# Mutating a minibinder against MsrA

The target was peptide methionine sulfoxide reductase MsrA.

Target sequence: MRRILTRLALAAGIVGASFSTVSAAEQTAIFAGGCFWCVEADFDKVPGVTSTVSGYTGGRTQNPTYRTHTSGGHREAVKITYDDAQVSYAELLDVFFHSVDPTDAGGQFCDRGESYTTAIYTLSPEQEAAAKEAKTAAEKELGQSVVTPIIGASTFWTAEDYHQNYYRSDERILTRFGLVTKADAYEGYRQGCRRDARLKEVWGETALRGIKK

Starting binder sequence: DEELLDFIHNYMKDFVKKMPGKSLEKRIKEFVILFAEYLKKYHPEKYKNPNYEKLLKQVIKEIKEEFQ

This is the structural model for those sequences.
Amino acid sequence: MRRILTRLALAAGIVGASFSTVSAAEQTAIFAGGCFWCVEADFDKVPGVTSTVSGYTGGRTQNPTYRTHTSGGHREAVKITYDDAQVSYAELLDVFFHSVDPTDAGGQFCDRGESYTTAIYTLSPEQEAAAKEAKTAAEKELGQSVVTPIIGASTFWTAEDYHQNYYRSDERILTRFGLVTKADAYEGYRQGCRRDARLKEVWGETALRGIKK
Amino acid sequence: DEELLDFIHNYMKDFVKKMPGKSLEKRIKEFVILFAEYLKKYHPEKYKNPNYEKLLKQVIKEIKEEFQ
């Protein structure tokens, strides 16, 4: 006789399900846009890009270097890691096309030769489909053919440390004006090659859109 | 001396890329003069390498083939 009433009835209801972690997935994109110093500099200024790595890809040889990659059939390229909760692959493609001259089959700006031509290296059927849509959109905007190929990705070979973060490096290098930082040499190089001026000629007001100052 | 070859090539290609509007031959000539002074001052062991002249000539040939 006599009840023991222990009320353990806590509302264990939906409270445990109210916690929703949106897992931002790090994703990878691989673009060739001419000199990888410039492509790296541009994409480091895109919100949602978390890292860039300059390298070589698309060729037939193993272990390419800055000296050997051209004869191996590789392009200079950048491997972009991004937070897909902040920027989509489609948005990165839009940035990419407006950061290059996609009508130039011979190189990019003052850099001539196949290793400096544009390409989109796709890592999935979804990236391939998005790249085809972006290429069509770029052709429609320009009113002419875009020569940028869409290629299934192969091994990405990281470039030498000498080339990484060149645009912001305080390391001094030899120029015709003496020793200057890589960052200062980069600014002179980008201007002297007329990259920004040519982009304005190609794209007008949409040149470099999505890239922060 | 593969490291020295790559060192020379990195500097020469970087240098000639940043001088658009002049002939490649002129850009290489300027590089060779300035690079010798740079190595004497900052990397004397590289300049004194007995293969330096041979490796320099090899890089010049490679750069000319690349830039045609």

All the structures and outcomes below were predicted by computer, and none was measured at the bench.

## 1. Asp6 to Glu, Lys18 to Leu

Both mutations fell in the binder's first helix, where Asp6 formed a salt bridge with target Arg67 and Lys18 lay against target Ala185 and Tyr189. The predicted complex was tighter than with the starting design, so this mutant became the running best.

Glu6 kept the salt bridge and also rested along Arg67, while Leu18 added contact with target Trp37. Glutamate's longer reach and leucine's fit among nonpolar neighbors could each have helped.

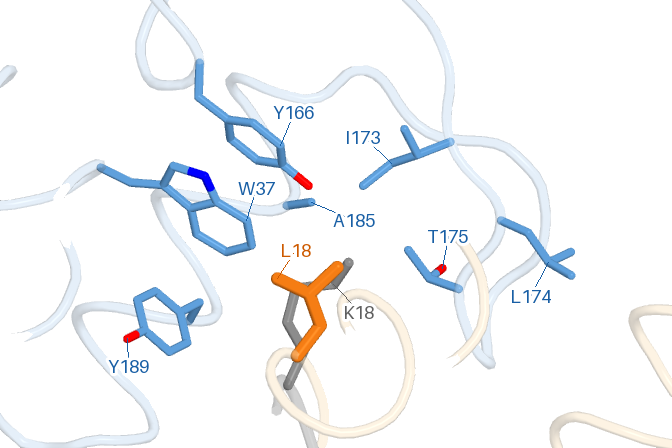
Lys18 to Leu, with the old side chain gray, the new one orange, and target residues including Trp37, Ala185 and Tyr189 blue. Only one of the repeated predictions is pictured each time, with dashes for its possible hydrogen bonds; some don't hold up in repeat predictions, and the text doesn't count them.

## 2. Leu5 to Tyr

Leu5, early in the binder's first helix, leaned on target Arg67. The call for tyrosine was that predicted binding went sharply down, so leucine stayed.

Tyr5 still met Arg67, but binder Glu66 lost its hydrogen bond and packing with target Thr70. The larger ring may have nudged this end of the interface apart.

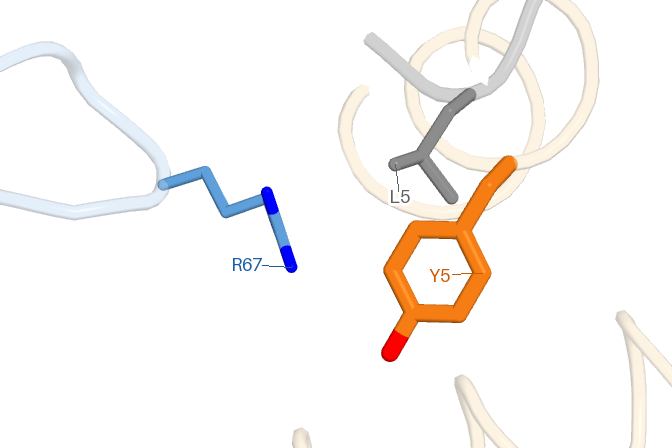
Leu5 to Tyr beside target Arg67.

## 3. His9 to Glu, Phe15 to Leu

In the binder's first helix, His9 touched target Arg67, and Phe15 covered target Leu174, Thr175 and Arg176. With both mutations applied, modelled binding was greatly reduced, and neither was kept.

The binder could not be placed reliably, leaving no new contacts to interpret. Losing phenylalanine's broad face was a plausible cause, though Glu9 could also have contributed.

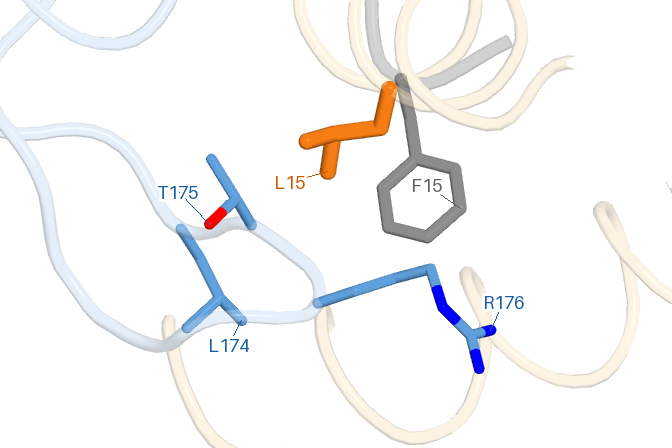
Phe15 to Leu with target Leu174, Thr175 and Arg176.

## 4. Glu6 to Trp, Asp14 to Met, Tyr38 to Trp

Binder Glu6 paired with target Arg67. Further along that helix, Asp14 touched target Trp37 and hydrogen-bonded to target Tyr66, Tyr162 and Tyr166. Tyr38, in the second helix, met target Leu174 and Leu179. Put simply, this mutant was predicted to stick far less tightly, and it was dropped.

No dependable binding arrangement emerged. Trading two carboxylates for nonpolar bulk probably left their polar partners unsatisfied.

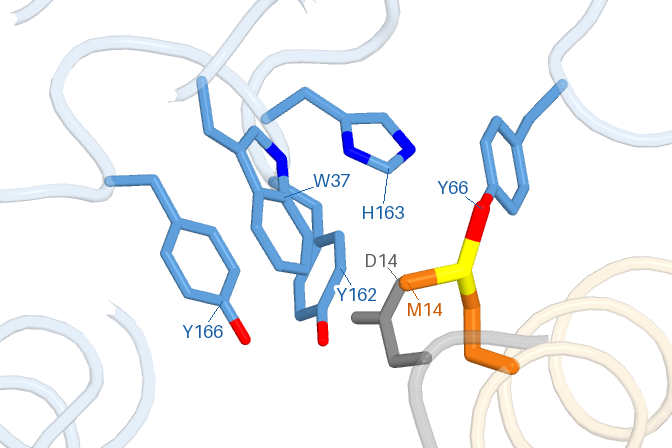
Asp14 to Met among target Trp37, Tyr66, Tyr162 and Tyr166.

## 5. Asp14 to Trp, Phe15 to Gln, Lys17 to Trp

On the binder, Asp14 held the target tyrosines, Phe15 covered the target's Leu174 stretch, and nearby Lys17 touched target Trp37 while hydrogen-bonding to Tyr116. The computed complex was much looser than with the running best, which stood.

The binder's position was uncertain. The tryptophans may have crowded the site, and glutamine would have offered Leu174 little nonpolar surface.

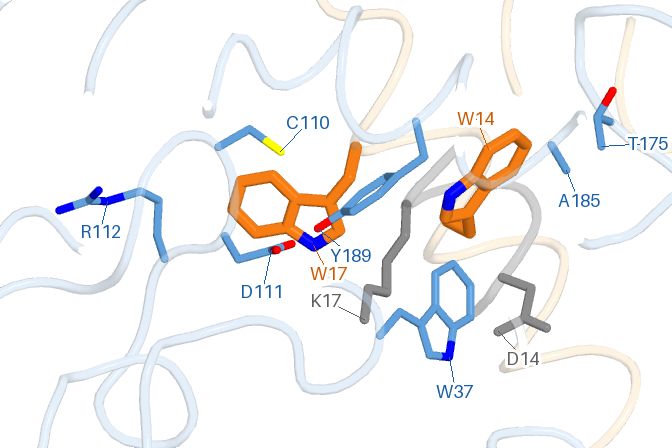
Asp14 to Trp and Lys17 to Trp, with target Trp37, Asp111 and Tyr189.

## 6. Asn10 to Thr

Asn10, midway along the binder's first helix, only grazed target Tyr66. Here the call was that predicted binding went up, and the mutant became the running best.

Thr10 settled against target Tyr66 and Tyr162. Binder Lys17 gained contact with target Tyr189, although binder Lys13 lost a hydrogen bond to the Tyr66 backbone. Threonine's compact branch probably suited the space between the two rings.

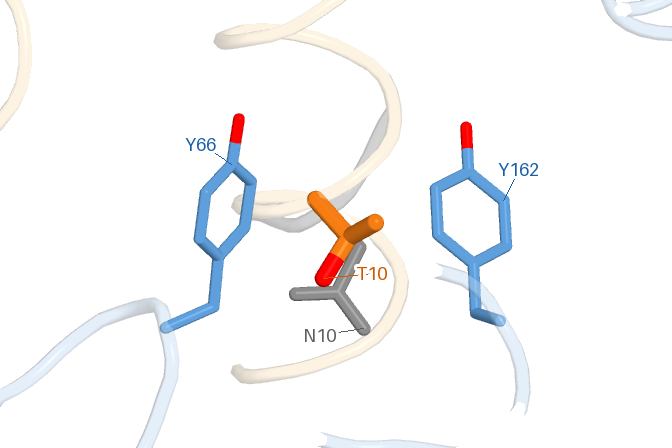
Asn10 to Thr with target Tyr66 and Tyr162.

## 7. Asp14 to Phe, Lys17 to Trp, Glu30 to Trp

Binder Asp14 now hydrogen-bonded to target Tyr66 and Tyr162, and Lys17 to target Tyr116. Glu30, in the second helix, formed a salt bridge with target Arg176. With these aromatics in place, expected binding was severely reduced, and the mutant was discarded.

There was no trustworthy structure to inspect. The rings could not have reproduced the original hydrogen bonding and were perhaps too large as well.

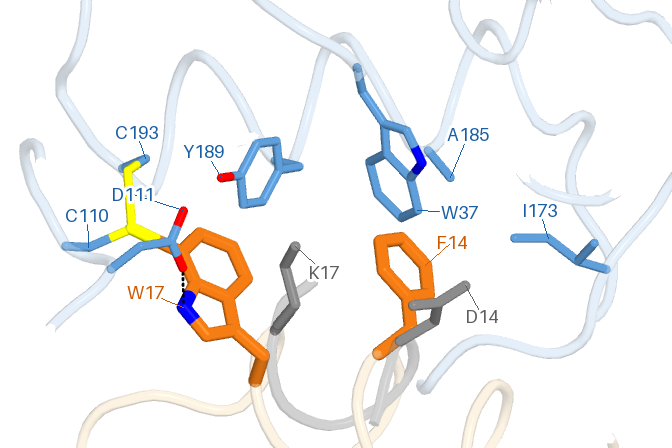
Asp14 to Phe and Lys17 to Trp, with target Trp37, Asp111 and Tyr189.

## 8. Thr10 to Asp, Lys22 to Gly

Binder Thr10 touched target Tyr66 and Tyr162, while Lys22, in a binder loop, sat near the like charge of target Arg176. In short, the pair was predicted to make the binder stick less tightly, and was not kept.

Asp10 retained Tyr66 but lost Tyr162, and Gly22 made no lasting contact. Poorer packing or a floppier loop may have outweighed any relief from charge repulsion.

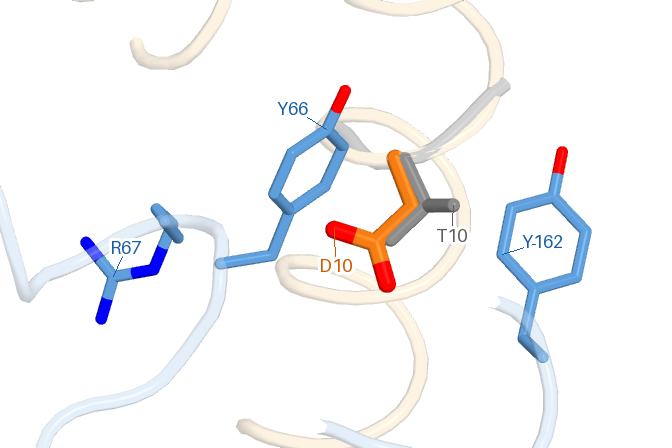
Thr10 to Asp with target Tyr66, Arg67 and Tyr162.

## 9. Phe15 to Met, Glu30 to Arg, Glu62 to Arg

Binder Phe15 lay across target Leu174 through Arg176. Glu30 paired with target Arg176, and Glu62, in the fourth helix, with target Arg67. The modelled complex was far looser than with the running best, so nothing carried forward.

Met15 no longer reached Arg176, and binder Leu34 lost target Leu174. Both salt bridges vanished, though Arg62 hydrogen-bonded to the Arg67 backbone. Arginines facing arginines and thinner packing were both reasonable suspects.

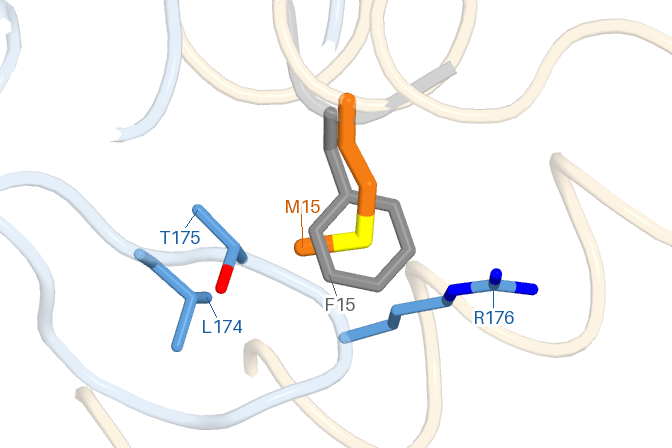
Phe15 to Met with target Leu174, Thr175 and Arg176.

## 10. Tyr11 to Phe

Tyr11, in the binder's first helix, rested on target Leu174. The call was roughly flat predicted binding, and tyrosine was retained.

Phe11 made the same contact, suggesting that the hydroxyl contributed little.

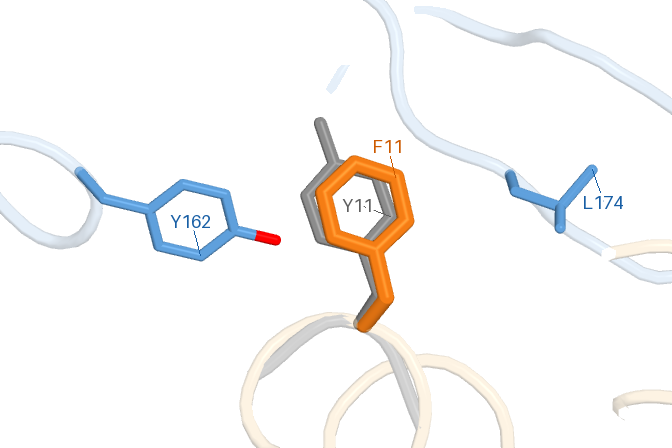
Tyr11 to Phe with target Tyr162 and Leu174.

## 11. Gln58 to Met

Gln58, in the binder's fourth helix, just brushed target Arg67. With methionine there, computed binding was essentially maintained, and the running best was unchanged.

Met58 had no consistent target contact, so the position was probably too peripheral to matter.

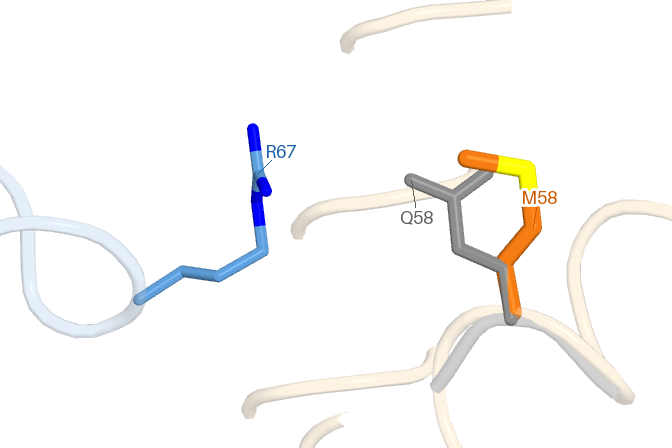
Gln58 to Met with target Arg67.

## 12. Lys17 to Arg, Phe31 to Leu, Glu62 to Ala

Binder Lys17 lay against target Trp37 and Tyr189 and hydrogen-bonded to Tyr116. Phe31, in the second helix, skimmed target Leu174, and Glu62 paired with target Arg67. Put simply, the mutant was expected to hold less tightly, and was set aside.

Arg17 formed salt bridges with target Glu76 and Asp111 and a hydrogen bond to Tyr66, but left Trp37 and Tyr189. Leu31 and Ala62 made no stable contact. The new charge pairs apparently did not repay the combined losses.

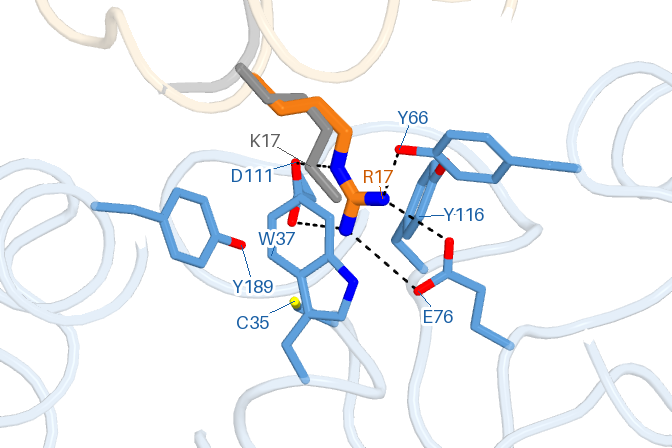
Lys17 to Arg among target Trp37, Glu76, Asp111, Tyr116 and Tyr189.

## 13. Thr10 to Ile, Lys17 to Ile

Binder Thr10 spanned target Tyr66 and Tyr162, and Lys17 reached target Trp37, Tyr189 and Tyr116. The predicted complex was looser than with the running best, so neither isoleucine was kept.

Ile10 held only Tyr162, and Ile17 merely grazed Tyr66. Isoleucine lacks lysine's length and polar tip, which may explain part of the loss.

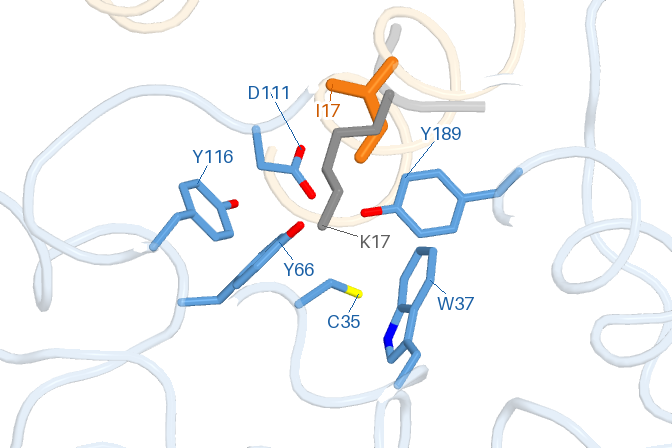
Lys17 to Ile among target Trp37, Tyr66, Tyr116 and Tyr189.

## 14. Met19 to Gln

Met19, in the loop after the binder's first helix, contacted target Arg176 and Phe177. The call for modelled binding was about flat, and methionine stayed.

Gln19 kept Arg176 and lost Phe177, hinting that the latter contact was dispensable.

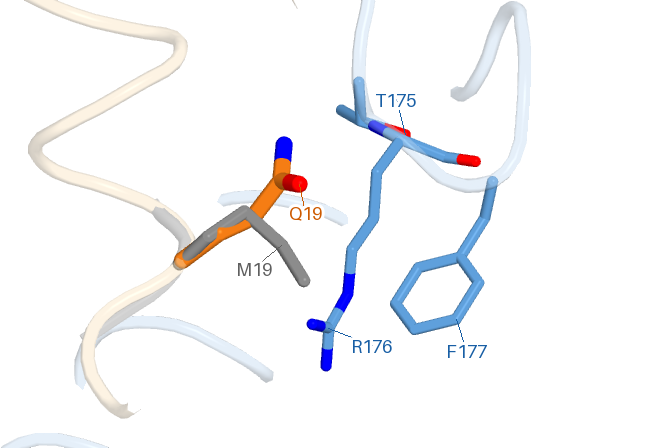
Met19 to Gln with target Thr175, Arg176 and Phe177.

## 15. Tyr11 to Gln, Lys22 to Tyr, Glu30 to Ile

Binder Tyr11 touched target Leu174, while Lys22 sat close to target Arg176 and Glu30 formed a salt bridge with it. With all three mutations applied, predicted binding was enhanced, giving a new running best.

Gln11 only brushed target Tyr162 and Leu174, Tyr22 skimmed Arg176, and Ile30 had no persistent target contact. Removing lysine's repulsion may have helped, but the contacts did not really explain the gain.

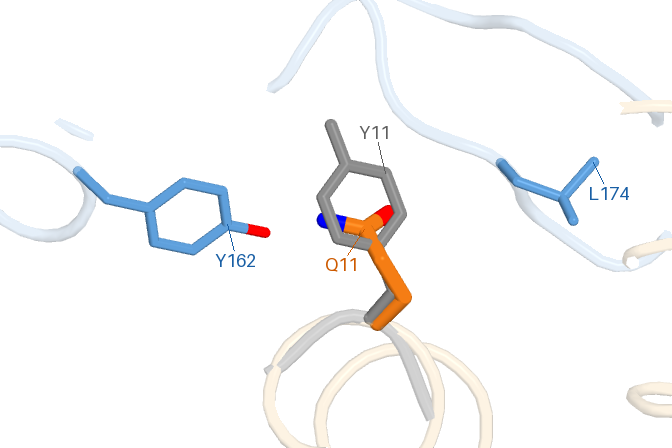
Tyr11 to Gln with target Tyr162 and Leu174.

## What the predictions favor

Mutant 15 was the overall best, with far better predicted binding than the start. It carried Asp6 to Glu, Asn10 to Thr, Tyr11 to Gln, Lys18 to Leu, Lys22 to Tyr and Glu30 to Ile.

Final binder sequence: DEELLEFIHTQMKDFVKLMPGYSLEKRIKIFVILFAEYLKKYHPEKYKNPNYEKLLKQVIKEIKEEFQ

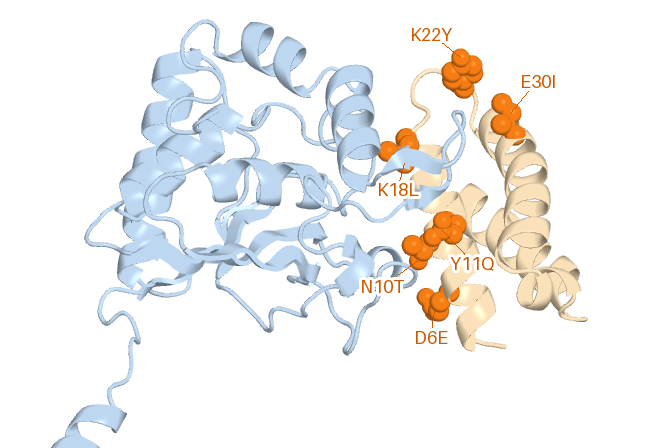
The final complex, with the target pale blue, the binder pale orange, and side chains that differ from the start as orange spheres.

The binder's first helix carried much of the interface. Among the target's aromatic residues, the predictions favored a compact Thr10, a small hydrogen-bond acceptor in Asp14, a long Lys17 with its polar tip, and a nonpolar Leu18. Of these, only Thr10 was tested alone.

Around target Leu174 and Leu179, the favored design kept a hydrophobic surface made of binder Phe15, Leu34, Phe35, Tyr38 and Tyr42. It met target Arg67 with Leu5, His9 and the acidic Glu6 and Glu62. Binder positions 11, 19 and 58 tolerated the changes tried, and Glu30's salt bridge was not essential.

The predictions argued against tyrosine at binder position 5. With the caveat that these changes came in combinations, they also disfavored bulky nonpolar residues at 14, replacing Phe15 or Lys17, and removing the acids beside target Arg67.